Scientist: The target is a putative Fis-like DNA-binding protein from Hahellaceae: MNTETLASSTTESLADTGRPSCQLYVDQKDKPGTLRDSVDQSLARYFGQLDGLEVRDIYNMVLSEVEAPLMEQTLRFTRNNQTRAAEILGLNRGTLRKKLKQYGLL

The starting nanobody, numbered sequentially along its chain, is: QVQLQESGGGLVQAGGSLRLSCAASGTSIALNVMGWYRQAPGKERELVASITPFGSANYADSVKGRFTISRDNAKNTVYLQMNSLKPEDTAVYYCAVSTGYTGYREEDYDYWGQGTQVTVSS

Predicted structure:
Amino acid sequence: MNTETLASSTTESLADTGRPSCQLYVDQKDKPGTLRDSVDQSLARYFGQLDGLEVRDIYNMVLSEVEAPLMEQTLRFTRNNQTRAAEILGLNRGTLRKKLKQYGLL
Amino acid sequence: QVQLQESGGGLVQAGGSLRLSCAASGTSIALNVMGWYRQAPGKERELVASITPFGSANYADSVKGRFTISRDNAKNTVYLQMNSLKPEDTAVYYCAVSTGYTGYREEDYDYWGQGTQVTVSS
């Protein structure tokens, strides 16, 4: 017997984890995914629910799921300073104001 | 053919609660943005809450913390739980669905229910 039983239940950890290996191999159901992973999983579920239904024009609906919290968190970070928020986001002020109105944040 | 049917409205005393339901047919609420709007006499219709297919909800400032939008995809039904009701919440409440838009603006909604009256007495 060896660490195999413990590794499957607790550890870890592998050459990659050990050595650059700052990573731990754990049950990933509790591990937060990347932003990209979260979006991918949500879209896979969305398209998997179509069951023959036609969808169209979902581009903005899908992008707004990321853009709205981007706007909210940036405003929170800047304490509602729209000029600083525009600089952080790389948007001109007019574009930022239009997006804020779109998301009900003005 | 998309149809939305609201129910659960009525008369309630201030401080009370109601749950509105919106049963959808001809479309799947799991795939579309769903919204609740309200219109008081002499006022413009205003957004109360919306929910995206991904579970994100948006609320009017006047109802945040008191109202909760939710959905039951298996029943193809959207709910609006309204707690701590105030006389100012008196209005006709409409369910709406947006097919292909973000659902943040009223013009994004393609189909509307007939409305259900909510009256909050003091």

Every structure and outcome here is a model's prediction, not a laboratory measurement.

The first round changes binder Tyr104 to Ser in CDR3, where the tyrosine lies against target Tyr103. Is that an upgrade for binding?

Colleague: No, it's a predicted downgrade, and the model cannot place the binder reliably. Serine is probably too small to replace the contact between aromatic side chains.

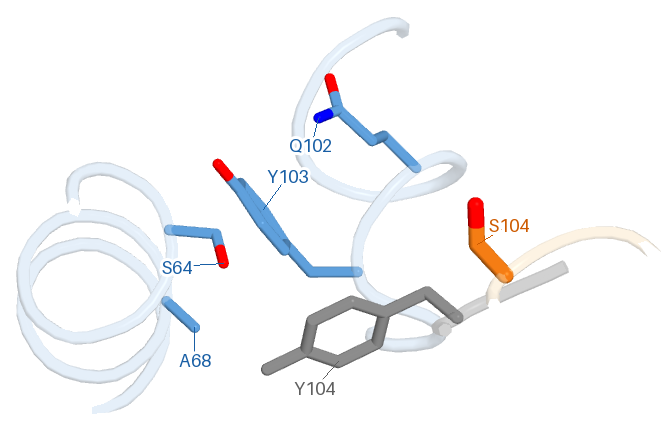
Tyr104 to Ser near target Ala68 and Tyr103, with the old side chain gray, the new one orange and target residues blue. Throughout, dashed lines are the polar contacts of just the one model drawn; the text follows the consensus of the predictions, so the two can differ.

Scientist: Would Gly100 to Lys in CDR3 hurt? The glycine just grazes target Arg56 and Asp57.

Colleague: No, likely no real effect. The lysine finds no lasting partner on the target, so the starting design stays.

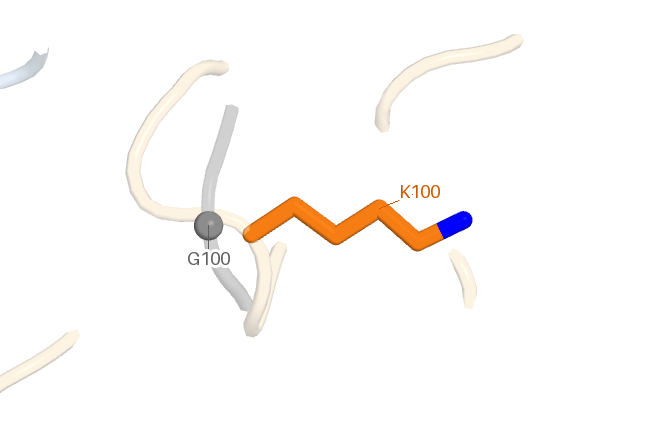
Gly100 to Lys, with the old binder laid onto the new pose and no target residue near enough to draw.

Scientist: In CDR2, take Phe54 to Leu and Ala57 to Thr. Phe54 contacts target Ser42, Leu43, Tyr46, Val62 and Glu65, while Ala57 holds nothing. Does the modelled complex tighten or loosen?

Colleague: It tightens, and this becomes the running best. Leu54 sits against target Tyr46, Met61 and Glu65, and Thr57 stays clear. Binder Tyr101 gains target Asn60 and Met61, while binder Leu31 loses target Leu50. A smaller hydrophobic residue may let the loops settle better, but neither change is tested alone.

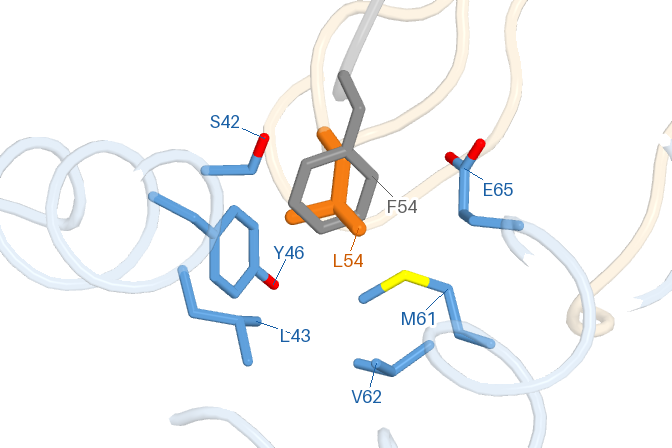
Phe54 to Leu among target Leu43, Tyr46, Met61 and Glu65.

Scientist: Are Tyr101 to Val and Arg105 to Asn in CDR3 an upgrade? Tyr101 rests on target Asn60 and Met61, and Arg105 on target Gln102 and Gly104.

Colleague: No, they're a predicted sideways move, and neither is kept. Valine retains both contacts, and asparagine hydrogen-bonds to the backbone of target Lys101 and Gln102, perhaps an even trade.

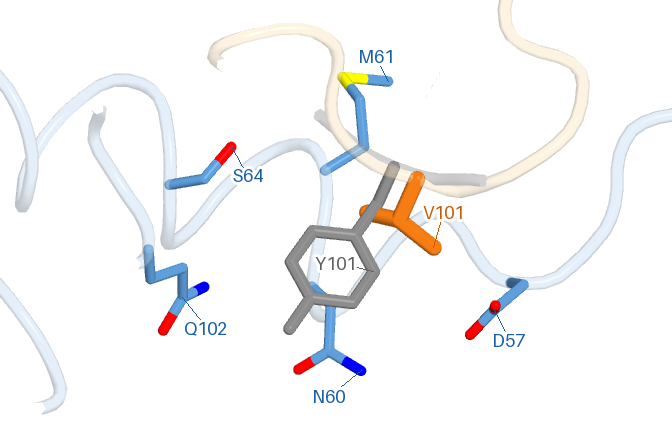
Tyr101 to Val beside target Asn60 and Met61.

Scientist: Would Pro53 to Ser with Leu54 to Gln hurt? Both CDR2 residues touch target Tyr46 and Met61, and Leu54 also reaches Glu65.

Colleague: Yes, they're predicted to hurt badly, leaving no dependable pose. Two polar side chains probably suit this hydrophobic patch poorly, and losing proline may also relax the loop.

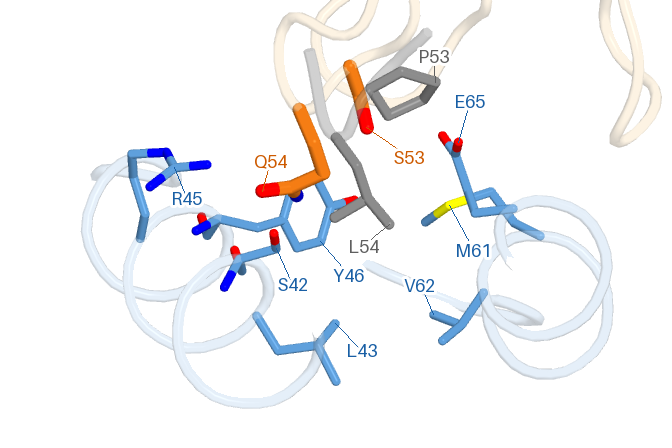
Pro53 to Ser and Leu54 to Gln, laid onto the earlier pose near target Tyr46 and Met61.

Scientist: What about Leu54 to Phe with Gly103 to Ser? Leu54 has those same partners, and Gly103 in CDR3 has no stable one. Tighter or looser?

Colleague: The modelled complex loosens. Phenylalanine adds target Ser42, Leu43 and Val62, binder Leu31 picks up target Tyr46 and Leu50, and Ser103 engages nothing. The added contacts don't explain the loss.

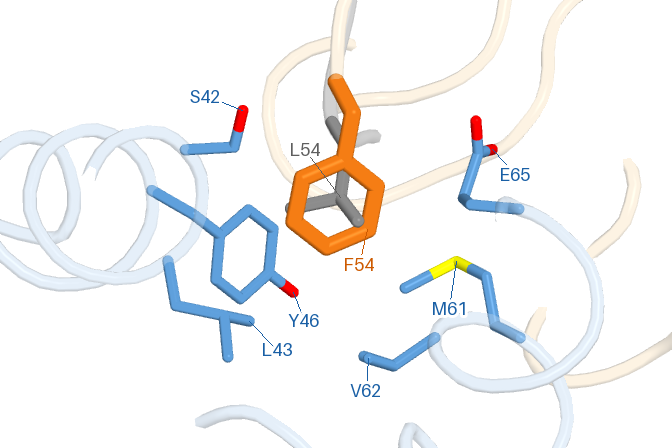
Leu54 to Phe among target Ser42, Leu43, Tyr46 and Val62.

Scientist: In the running best, Leu31 of CDR1 leans on target Val55, and Arg105 on target Gln102 and Gly104. Are Leu31 to Ile and Arg105 to Ser an upgrade?

Colleague: No, a predicted downgrade. Isoleucine keeps Val55 and binder Leu54 gains target Leu43, but Ser105 loses touch with the target. That lost contact is a plausible cause, though it isn't isolated.

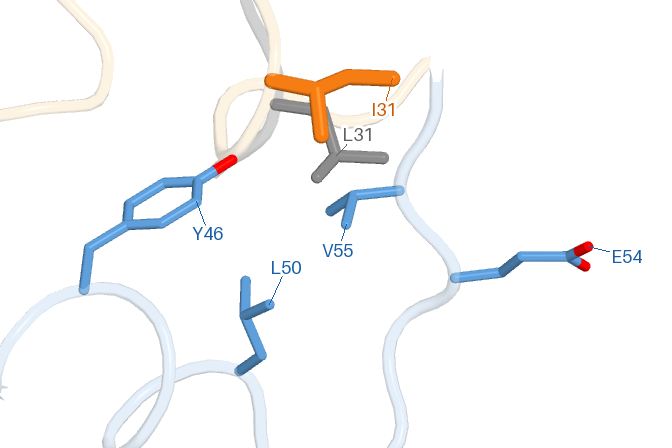
Leu31 to Ile near target Val55.

Scientist: Would Leu31 to Met and Pro53 to Val hurt? They start on target Val55 and on target Tyr46 and Met61, respectively.

Colleague: Yes, they're expected to hurt. Both keep their partners, Met31 adds target Arg56, and a few contacts appear elsewhere, so the contacts offer no explanation. Proline's rigidity may matter.

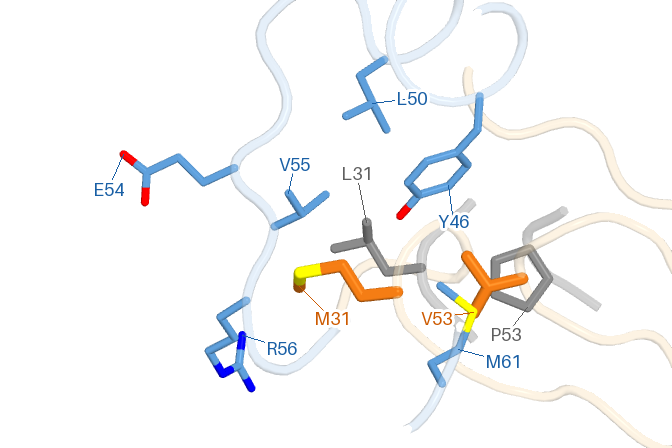
Leu31 to Met and Pro53 to Val near target Tyr46, Val55, Arg56 and Met61.

Scientist: Ser56 in CDR2 hydrogen-bonds to target Glu65. Does Ser56 to Asn tighten or loosen things in the model?

Colleague: It loosens them. Asparagine keeps that bond and presses against Glu65, while binder Tyr104 gains a hydrogen bond to target Ser64's backbone. No contact is lost to account for it, but the site may favor serine's compact shape.

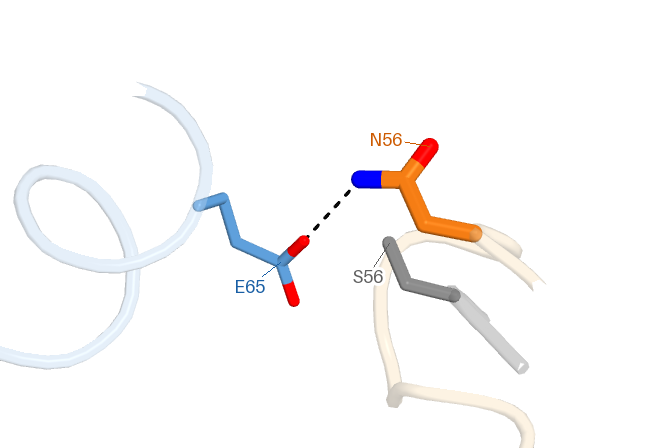
Ser56 to Asn beside target Glu65.

Scientist: Are Tyr104 to Glu and Arg105 to His an upgrade? The tyrosine now meets target Ala68 and Tyr103, and the arginine target Gln102 and Gly104.

Colleague: No, they're a large predicted downgrade, with the binder's placement uncertain. A charge likely fits poorly where the ring sat, although histidine may share the blame.

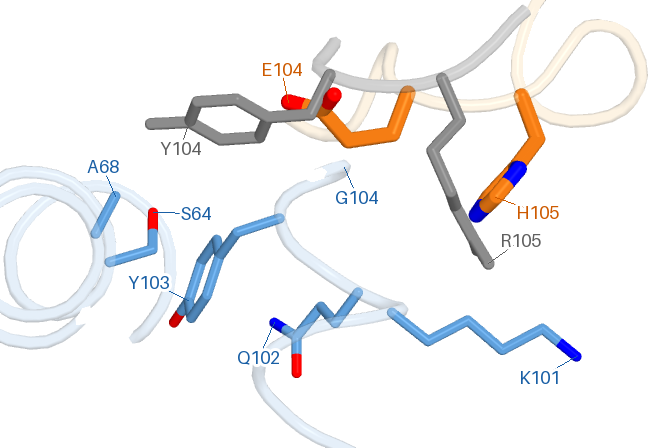
Tyr104 to Glu and Arg105 to His near target Ala68, Gln102, Tyr103 and Gly104.

Scientist: Would Leu31 to Val alone hurt the contact with target Val55, and binding with it?

Colleague: Binding likely sees no real effect, and leucine stays. Valine only brushes target Tyr46, Glu54 and Val55, which suggests that the leucine's packing contributes little.

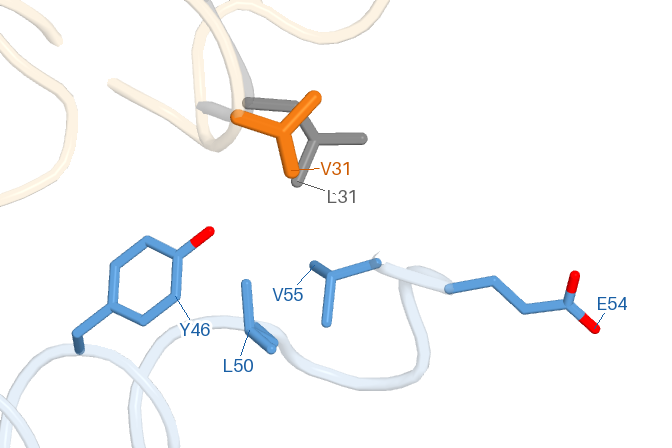
Leu31 to Val near target Tyr46, Glu54 and Val55.

Scientist: Take Leu54 to Tyr, facing target Tyr46, Met61 and Glu65, with Tyr104 to Ile, facing target Ala68 and Tyr103. Tighter or looser?

Colleague: Much looser in the model, which settles on no clear arrangement. Tyrosine may crowd the site at 54, isoleucine may not replace the ring at 104, or both.

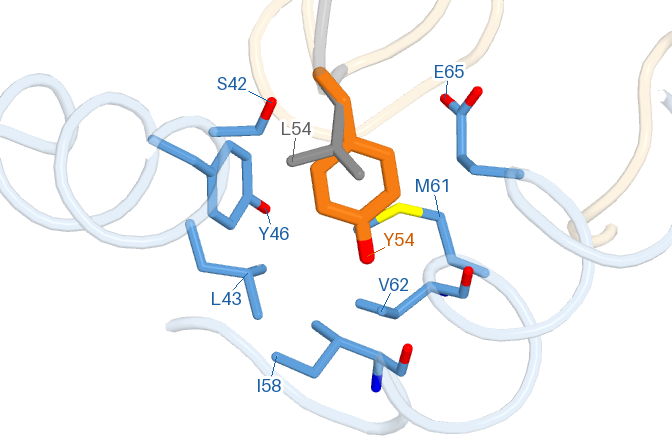
Leu54 to Tyr, laid onto the earlier pose near target Leu43, Tyr46, Met61 and Glu65.

Scientist: Is Leu54 to Phe at that same site an upgrade when paired with Ser56 to Gly, where serine bonds to target Glu65?

Colleague: No, it's a predicted downgrade. Phenylalanine again spreads wider and CDR1 gains contacts, but Gly56 loses the hydrogen bond, and binder Tyr101 leaves target Asn60 and Met61. Either loss could be responsible.

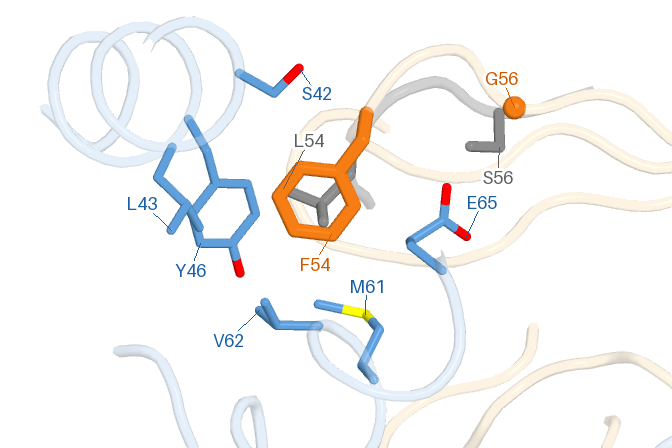
Leu54 to Phe and Ser56 to Gly near target Tyr46, Met61 and Glu65.

Scientist: Would Pro53 to Glu and Tyr101 to Phe hurt? Both touch target Met61, with Pro53 also on Tyr46 and Tyr101 on Asn60.

Colleague: Yes, severely by the prediction, which gives no trustworthy pose. A charge against the hydrophobic patch seems a likelier cause than a missing hydroxyl, but the pair can't be separated.

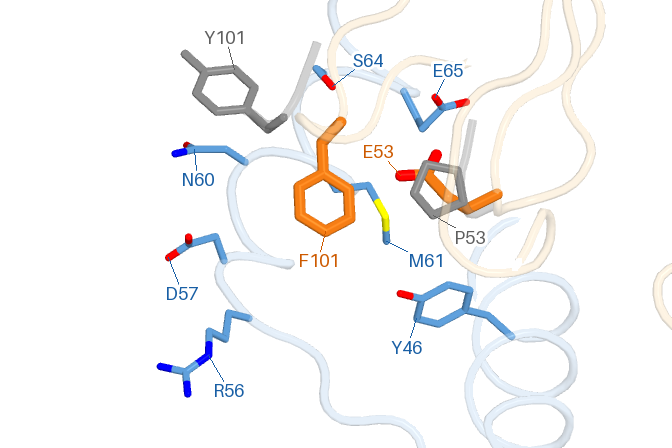
Pro53 to Glu and Tyr101 to Phe near target Tyr46, Asn60 and Met61.

Scientist: Thr52 and Ser56 in CDR2 both hydrogen-bond to target Glu65. Do Thr52 to Ile and Ser56 to Gln tighten or loosen the complex?

Colleague: They loosen the modelled complex greatly, and its geometry becomes unreliable. Isoleucine offers the carboxylate no hydrogen bond, and glutamine may be too long to stand in for serine.

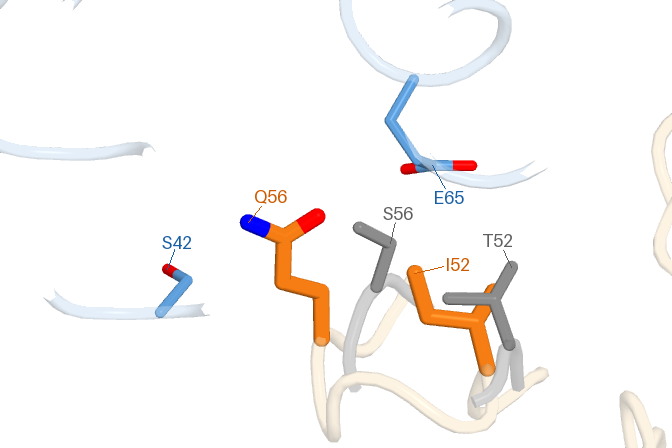
Thr52 to Ile and Ser56 to Gln near target Ser42 and Glu65.

Scientist: Ala30 in CDR1 hardly reaches target Tyr46 and Leu53. Is Ala30 to Ile an upgrade?

Colleague: Yes, it's a predicted upgrade and the new running best. Ile30 nestles against target Tyr46, Gln49 and Leu50, and its backbone hydrogen-bonds to Tyr46. The larger side chain probably covers hydrophobic surface that alanine left open.

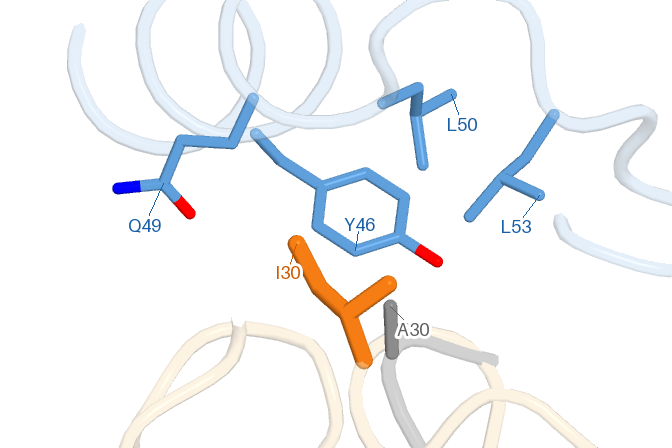
Ala30 to Ile among target Tyr46, Gln49, Leu50 and Leu53.

Scientist: Would Ser28 to Phe and Leu54 to Arg hurt? Ser28 in CDR1 skims target Leu53, while Leu54 now contacts target Leu43, Tyr46, Met61 and Glu65.

Colleague: Yes, they're predicted to hurt greatly, and no convincing pose emerges. Even with Glu65 nearby, arginine probably suits this largely hydrophobic site poorly, though Phe28 could contribute.

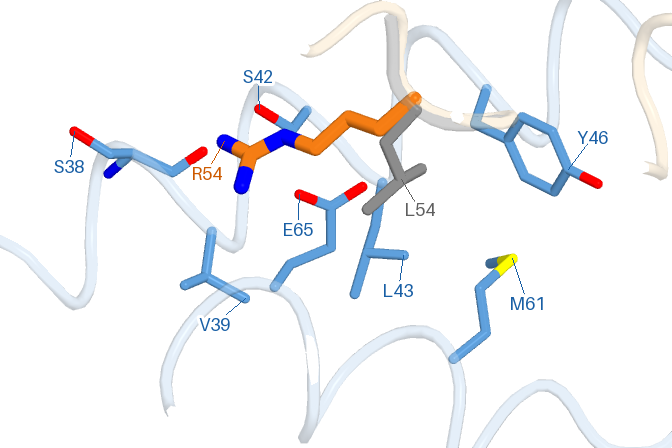
Leu54 to Arg, laid onto the earlier pose near target Leu43, Tyr46, Met61 and Glu65.

Scientist: And Ser28 to Arg with Thr52 to Arg? Ser28 skims target Leu53, and Thr52 touches and hydrogen-bonds to target Glu65. Tighter or looser?

Colleague: The modelled complex tightens, and both changes are kept. Arg28 lies against target Leu53, and Arg52 forms a salt bridge with Glu65. Binder Leu54 lets go of Glu65, while binder Tyr104 gains packing and hydrogen bonds with target Ser64. The charge pairing is an appealing explanation, but the two changes share the credit.

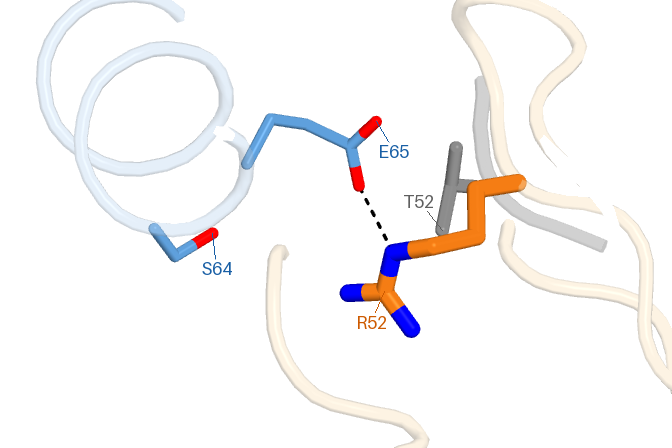
Thr52 to Arg near target Ser64 and Glu65.

Scientist: Which design is best overall?

Colleague: That one, with a confidently modelled interface and far better predicted binding than the start. It carries Ser28 to Arg, Ala30 to Ile, Thr52 to Arg, Phe54 to Leu and Ala57 to Thr: QVQLQESGGGLVQAGGSLRLSCAASGTRIILNVMGWYRQAPGKERELVASIRPLGSTNYADSVKGRFTISRDNAKNTVYLQMNSLKPEDTAVYYCAVSTGYTGYREEDYDYWGQGTQVTVSS

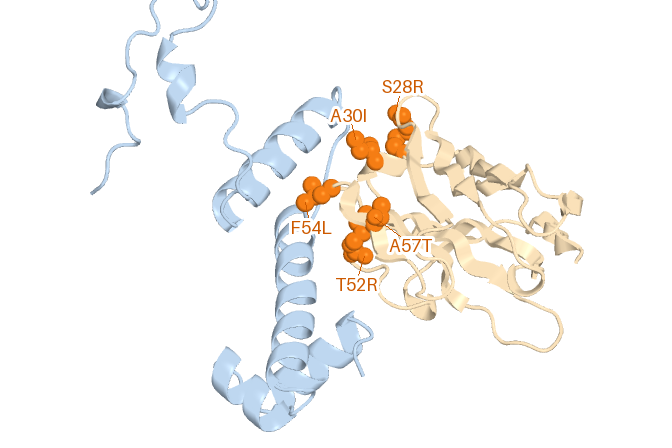
The final complex, with the target pale blue, the binder pale orange and side chains that differ from the start as orange spheres.

Scientist: So what does this target want from a binder?

Colleague: The predictions favor hydrophobic cover for its helical patch: binder Ile30 on target Tyr46 and Leu50, and binder Pro53 and Leu54 on target Tyr46 and Met61. Target Glu65 suits hydrogen-bond donors, here Arg52's positive charge and Ser56's small hydroxyl. In CDR3, they favor tyrosine at 104 against target Ser64, Ala68 and Tyr103, with Tyr101 covering target Asn60 and Met61. Binder positions 31 and 100 look more forgiving.

They argue against replacing Tyr104 or Ser56, and against polar or charged residues at 53 and 54 or aromatic rings at 54, though the evidence at those two positions comes from paired changes. Extra contacts alone don't guarantee better predicted binding.